# Designing a minibinder against an Hpt domain-containing protein from Bacillota

Target sequence (possibly one domain of the protein): MDKMVLVDAGIDYDGGLKRCLNDTSLYERVLCKFPGDKSYSKIVEALESADAKAAFEAAHTLKGVSANLGLTDLYDSVFPLVEELRNASDTGGAAPLMPSVTSNYERVIKALEAAQ

Starting binder: YRRLRRLLREFVRLLRRFRRGGIRDIRLDRRFRRVARELRFVIFQLYAEGIDGVAPLFAGLDSVAGAEEGDDEEVTDQEIDEAIEIMEDVLNA

Here is the predicted structure of the unmutated complex.
């Protein structure tokens, strides 16, 4: 994969590789699976349904995935979303946070598809 | 998959012990760090195979182990409880 394309998209390639115990093949296979990860779409669906618990669970998953895969810009935008949704009774506080999440998610997806 | 379940059980057992004992600096514990590292690697392998059900485990791991080595920040009771809930949900699935 083209490392510079990934780094330009806010992916901490070296950090993610280190978490994969420097197994480059494993790390790149993990990255290639991220476009199929449903965590982002589940956030959107839960917000459309005003289901705060489902939104929290999906956002929490996306945050953990981002942290471990080294999707640093996405992680930074999802972190406050997770905290807003934690123990929330409604989903209204998520709306102002979603543009950054969506922008970073789309940038990661485009970079991963381009680097393949 | 059997290795994942064994590691998850060991991880939850450690978390429950820390929770019961009021231990907050769990990231400094050598056994915890080893189990967390092994668990992360297995989760990566299964994720790379397309096993969708393992993705939530990254959230549980991130809550208590952090993503960066050298992070010795204390872990809250809430973070421990959240990690246990996530990992037990996967074990019971």
């Amino acid at each position: 994969m083209d490392k510079m394309v990934l780094v330009d998209a806010g992916i901490d390639y070296d950090g993610g590789l280190k978490r994969c115990l420097n197994d480059t093949s494993l790390y790149e296979r993990v990255l290639c699976k991220f476009p199929g990860d449903k965590s982002y779409s589940k956030i959107v669906e839960a917000l459309e349904s005003a289901d705060a618990k489902a939104a929290f669970e999906a956002a929490h998953t996306l945050k953990g995935v981002s942290a471990n895969l080294g999707l640093t810009d996405l992680y930074d935008s999802v972190f406050p979303l997770v905290e807003e949704l934690r123990n929330a009774s409604d989903t209204g506080g998520a709306a102002p946070l979603m543009p950054s999440v969506t922008s970073n998610y789309e940038r990661v997806i485009k970079a991963l598809e381009a680097a393949q | 998959y059997r290795r994942l379940r064994r590691l998850l059980r060991e991880f939850v057992r450690l978390l429950r012990r820390f929770r019961r004992g009021g231990i907050r600096d769990i990231r400094l514990d050598r056994r915890f760090r080893r189990v967390a590292r092994e668990l992360r690697f297995v989760i990566f392998q299964l994720y790379a195979e397309g096993i969708d059900g393992v993705a939530p485990l990254f959230a549980g791991l991130d809550s208590v182990a952090g993503a960066e080595e050298g992070d010795d920040e204390e872990v809250t009771d809430q973070e421990i409880d959240e990690a246990i809930e996530i990992m037990e949900d996967v074990l019971n699935a």

All structures and binding outcomes here are in silico predictions, not measurements.

## F to M at position 44, Q to M at position 78

Can methionine replace both the binder's F44, which rests against target R19, C20, V30, N68 and L69, and its Q78, which grazes R86 and N87?

The variant performs on a par in silico with the parent sequence, the best design so far, which stays in place. M44 keeps those neighbors except R19, and M78 leans on R86. A flexible hydrophobic chain seems an adequate substitute for the ring.

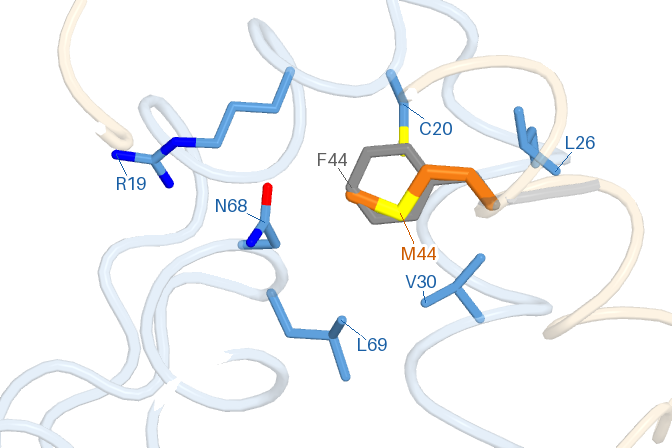
F to M at position 44 near target R19, C20 and V30, with the old side chain gray, the new one orange and target residues blue. The close-ups each come from a single predicted structure, whose polar contacts are dashed; the description keeps to bonds found in a majority of the models.

## F to Q at position 44, G to Q at position 50

What if glutamine replaces the binder's F44, beside target C20 and V30, and G50, which just reaches K33?

This pair underperforms in silico. Q50 meets K33, and Q44 hydrogen-bonds to the R19 backbone but leaves V30, N68 and L69. A polar amide probably compensates poorly for lost hydrophobic contact.

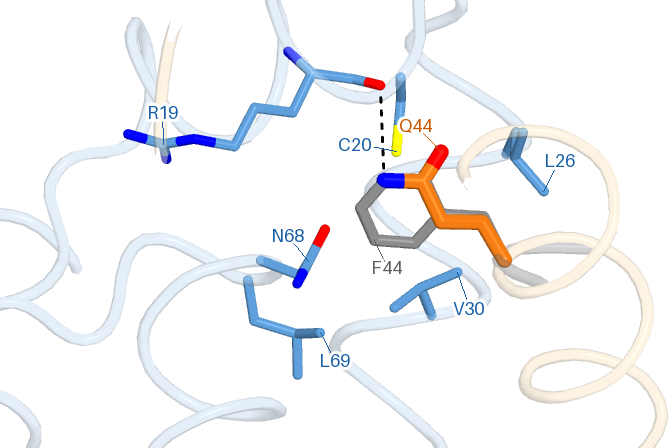
F to Q at position 44, with target R19, C20 and V30.

## F to W at position 44, P to N at position 56, I to F at position 86

Binder F44 lies against target C20 and L69, while P56 and I86 skim T61 and H60. How do tryptophan, asparagine and phenylalanine fare there?

They underperform in silico by a wide margin. N56 hydrogen-bonds to T61, F86 meets H60, and W44 reaches L26 and Y27. However, W44 and binder F58 lose L69, and binder F41 loses C20, suggesting that the larger ring displaces its neighbors.

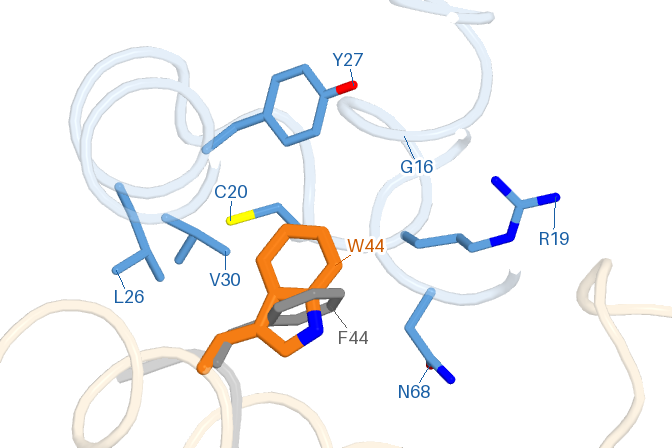
F to W at position 44, with target C20, L26 and Y27.

## R to M at position 37, F to W at position 44, A to L at position 67

Binder R37 touches target L21, F44 touches C20 and V30, and binder A67 touches target A67 and makes a backbone hydrogen bond to R19. What do methionine, tryptophan and leucine do here?

In silico, the combination underperforms. M37 finds no lasting partner, L67 loses R19, and although W44 adds Y27, binder F41 leaves C20 and L26. Crowding is a plausible cause.

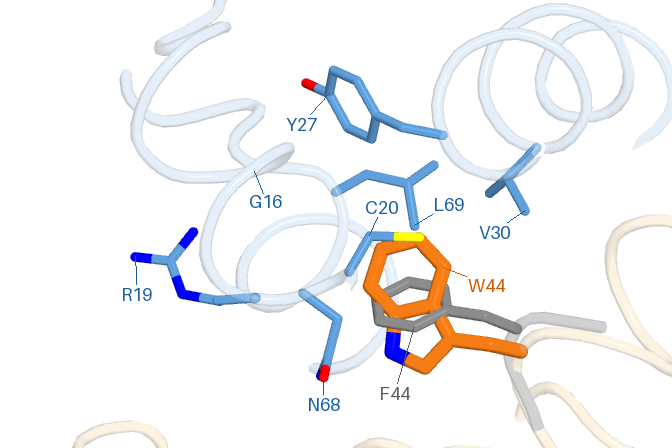
F to W at position 44, with target R19, C20 and Y27.

## E to Q at position 49, L to D at position 61, A to W at position 67

Binder E49 brushes target K33, L61 has no regular partner, and the binder's A67 sits against R19. What follows from these mutations?

The design underperforms in silico. Q49 still brushes K33, D61 grazes N68, and W67 gives up the backbone hydrogen bond. Binder D62 also loses its salt bridge to K63. Tryptophan may be too bulky for this loop position.

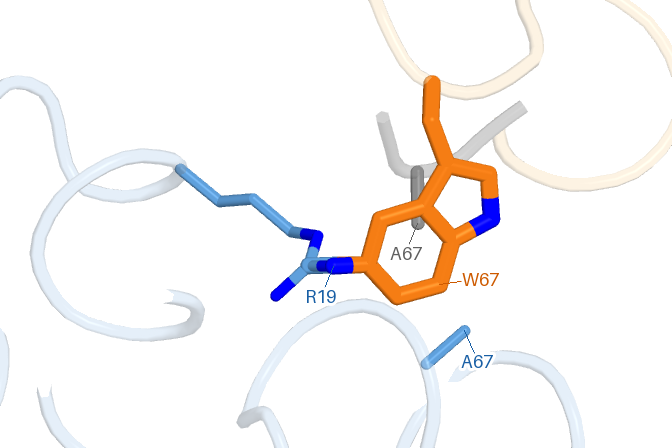
A to W at position 67, with target R19 and A67.

## F to I at position 44, F to P at position 58, I to M at position 86

Binder F44 covers target C20 and V30, F58 covers G64, V65, N68 and L69, and I86 skims H60. Can isoleucine, proline and methionine take over?

This variant heavily underperforms in silico, and no reliable bound arrangement emerges. Proline is a likely culprit, since it removes a ring and tends to disrupt helices, but its effect is not isolated.

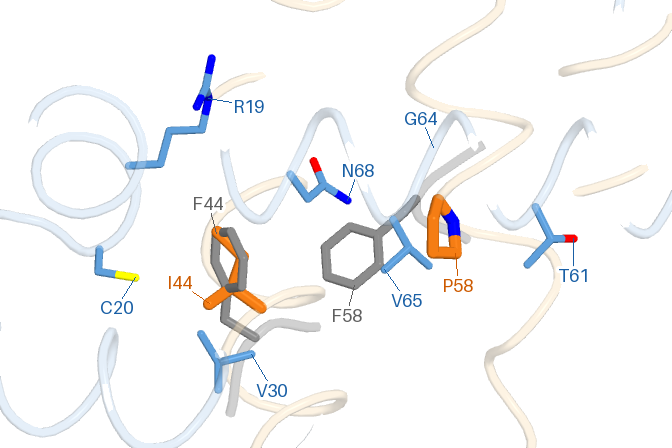
F to I at position 44 and F to P at position 58, with target C20, V30, V65 and N68.

## Q to R at position 45, F to Y at position 58

Binder Q45 lies on target L26, and F58 on the patch around V65. What does adding a positive charge and a hydroxyl do?

The result underperforms the parent sequence in silico. Both new residues keep the old partners, so contacts do not explain it. Partly burying the hydroxyl could carry a cost.

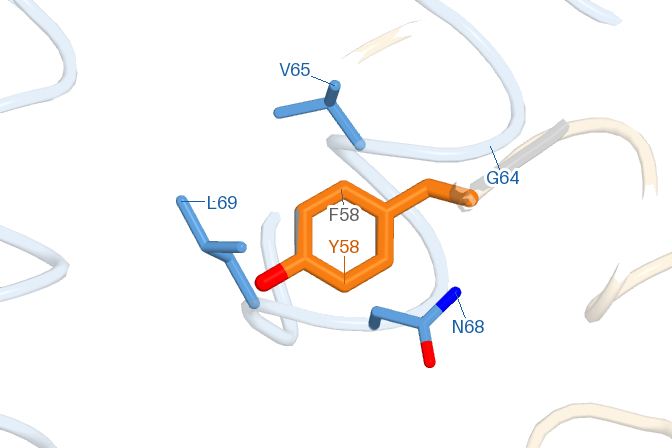
F to Y at position 58, with target G64, V65, N68 and L69.

## F to Y at position 44, A to V at position 55

How does the binder respond to tyrosine for F44, next to target N68 and L69, and valine for A55, which lightly touches D37, T61 and V65?

It underperforms in silico. V55 remains peripheral, while Y44 hydrogen-bonds to the N68 backbone and trades L69 for L26. Binder Y47 loses its hydrogen bond to D37, so one polar contact may come at another's expense.

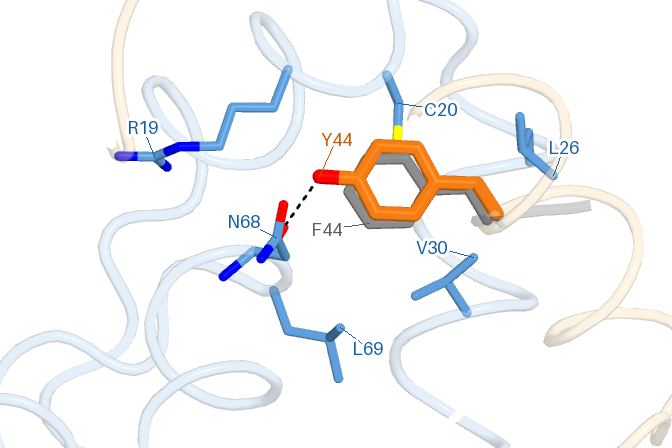
F to Y at position 44, with target L26, N68 and L69.

## F to W at position 44, F to Y at position 58, L to E at position 61

Binder F44 and F58 share target N68 and L69, while L61 has no consistent contact. What happens with larger rings and a nearby acid?

The design underperforms severely in silico, with no dependable placement on the target. Added bulk and polarity may together disturb the hydrophobic center.

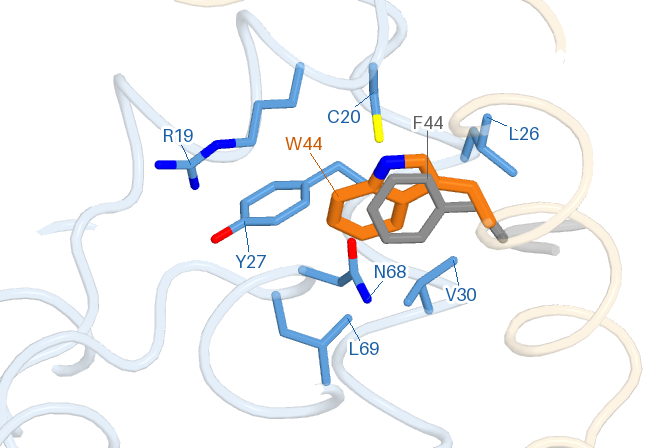
F to W at position 44, with target C20, V30, N68 and L69.

## V to A at position 42, D to Q at position 62, A to V at position 67

Binder V42 makes no lasting target contact, D62 forms a salt bridge with K63, and the binder's A67 touches R19 and target A67. How do alanine, glutamine and valine compare?

Together they outperform the parent sequence in silico, and all are carried forward. A42 stays off the target. Q62 exchanges the salt bridge for contact with target A67 and a hydrogen bond to Y75. V67 keeps the backbone bond to R19 and adds N68. Valine may fill space that leucine and tryptophan overfill, though this step cannot apportion credit.

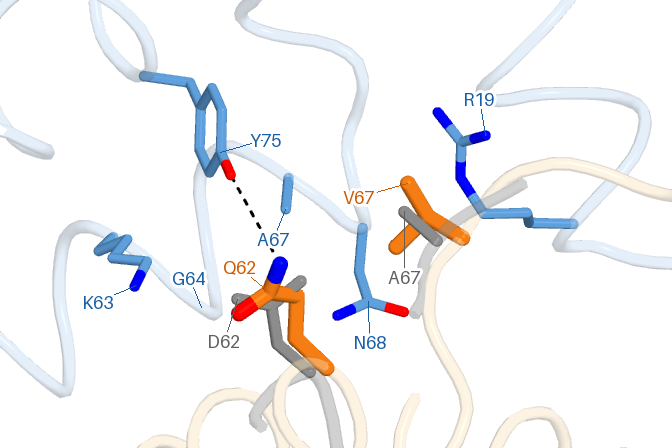
A to V at position 67 and D to Q at position 62, with target R19, K63, N68 and Y75.

## R to P at position 40, A to K at position 48, I to E at position 86

Binder R40 touches target R19 and hydrogen-bonds to N68, A48 nestles against R29 and V30, and I86 skims H60. What do proline, lysine and glutamate bring?

The variant greatly underperforms in silico. E86 hydrogen-bonds to H60, but P40 loses the bond to N68, and K48 sits close to positively charged R29. Charge repulsion and a strained helix probably both contribute.

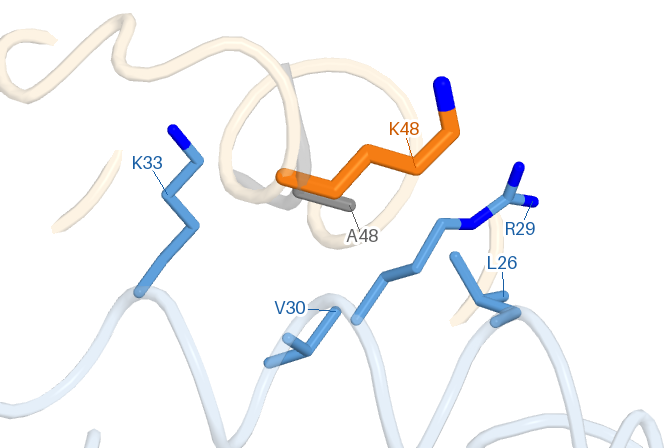
A to K at position 48, with target L26, R29 and V30.

## Q to G at position 45, A to F at position 48

What if the binder's Q45, against target L26, shrinks to glycine while A48, against R29 and V30, grows to phenylalanine?

In silico, this underperforms by a large margin. G45 loses L26, F48 retains only V30, and binder Y47 leaves K33. The ring may wedge the surfaces apart, and glycine may loosen the helix.

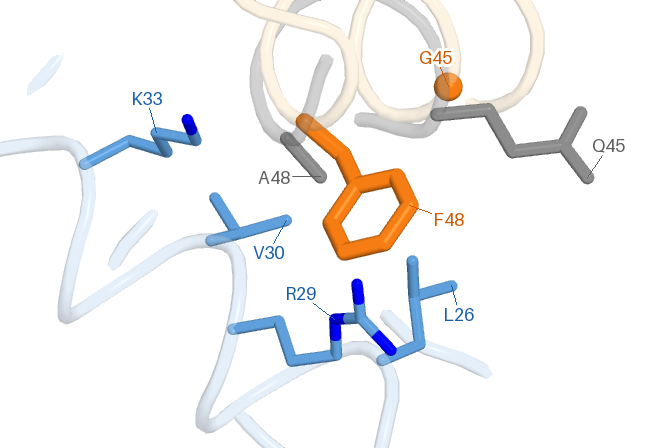
A to F at position 48 and Q to G at position 45, with target L26, R29 and V30.

## F to L at position 44, A to G at position 59

Binder F44 now contacts target R19, C20, V30 and N68, and A59 contacts H60. What is the effect of trimming both?

The trimmed design outperforms in silico and becomes the parent sequence. L44 keeps R19, C20 and V30, while G59 only grazes H60 and G64. Binder V67 loses its backbone bond, but Y47 gains L69, Q62 gains G64 and Q78 gains R86. The smaller residues may let their neighbors settle closer.

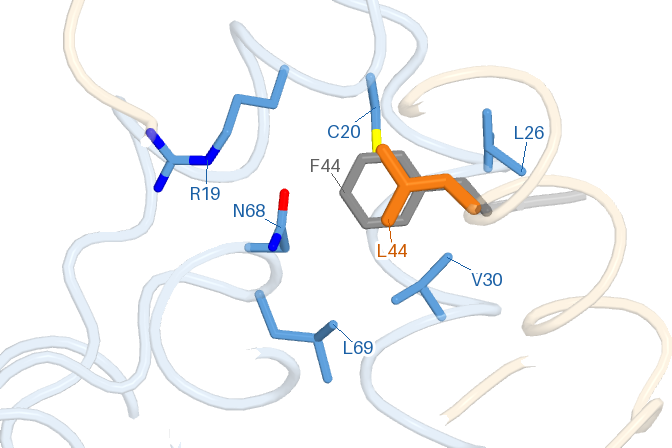
F to L at position 44, with target R19, C20 and V30.

## Y to V at position 47, F to K at position 58

Binder Y47 rests on target V30, K33 and L69 and hydrogen-bonds to D37, while F58 covers V65 and L69. Can valine and lysine fill these roles?

They drastically underperform in silico, and no credible complex is predicted. Removing both rings and placing a charge at a hydrophobic patch likely undermines the interface.

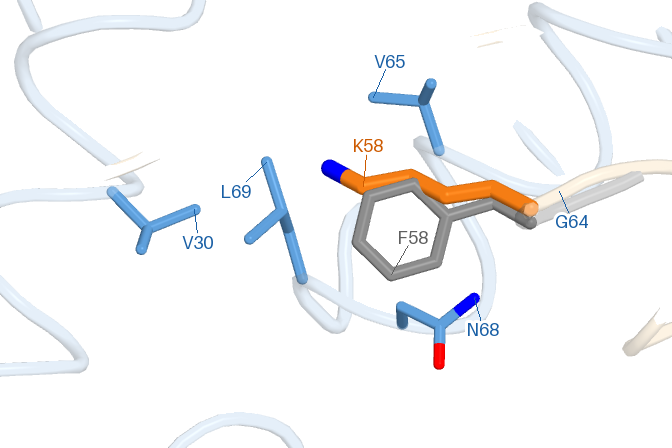
F to K at position 58, with target V65, N68 and L69.

## G to E at position 53, E to G at position 73, E to Q at position 85

Binder G53, E73 and E85 have no persistent target contacts. Does mutating them matter?

The variant underperforms in silico, although the new residues also stay off the target. Binder E79 gains a salt bridge to R86, E69 loses its bridge to K18, and Y47 and F58 leave L69. The cause appears indirect and remains unclear.

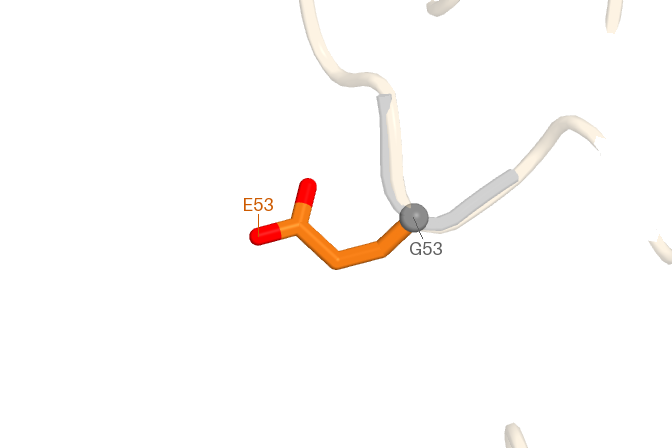
G to E at position 53, with no target residue near enough to draw.

## F to L at position 41, I to H at position 51

Binder F41 spans target C20, L21 and L26, whereas I51 has no stable partner. What changes with leucine and histidine?

In silico performance is about level, and the parent sequence is kept. H51 stays off the target, L41 holds only L21, and binder L44 loses C20. These contacts seem partly dispensable.

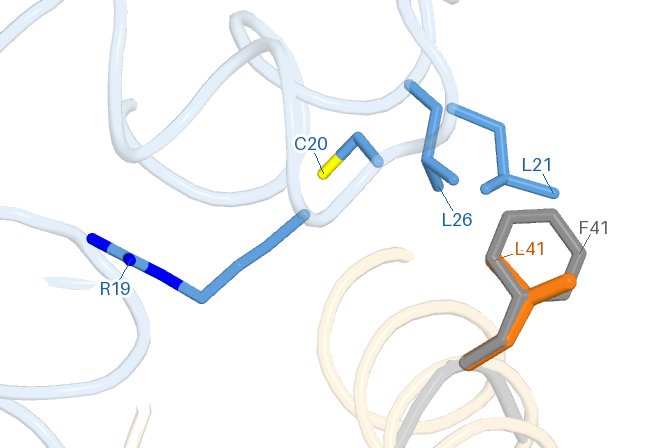
F to L at position 41, with target C20, L21 and L26.

## The resulting design

The best design far outperforms the starting binder in silico, with a confidently predicted interface. It carries V to A at position 42, F to L at 44, A to G at 59, D to Q at 62 and A to V at 67.

Final binder: YRRLRRLLREFVRLLRRFRRGGIRDIRLDRRFRRVARELRFAILQLYAEGIDGVAPLFGGLQSVAGVEEGDDEEVTDQEIDEAIEIMEDVLNA

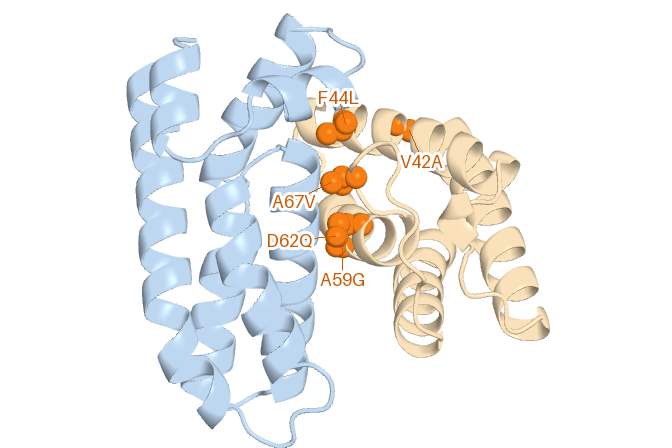
The final complex, with the target pale blue, the binder pale orange and side chains that differ from the start as orange spheres.

## What this target wants

The predictions favor a hydrophobic center: a moderately sized nonpolar residue at binder position 44 against target C20 and V30, phenylalanine at 58 over G64, V65, N68 and L69, and tyrosine at 47 reaching D37. Position 41 appears to accept phenylalanine or leucine, while alanine suits 48 and valine suits 67.

Around this center, the favored design has polar contacts from binder R40 to target N68, Q62 to Y75, E69 to K18, Q78 to N87 and E82 to R86.

The predictions disfavor variants with tryptophan or polar side chains at 44, bulk at 48 or 67, positive charge beside target R29, replacements for F58, or proline at helical positions 40 and 58. Because every step combines mutations, these preferences for individual positions remain inferences.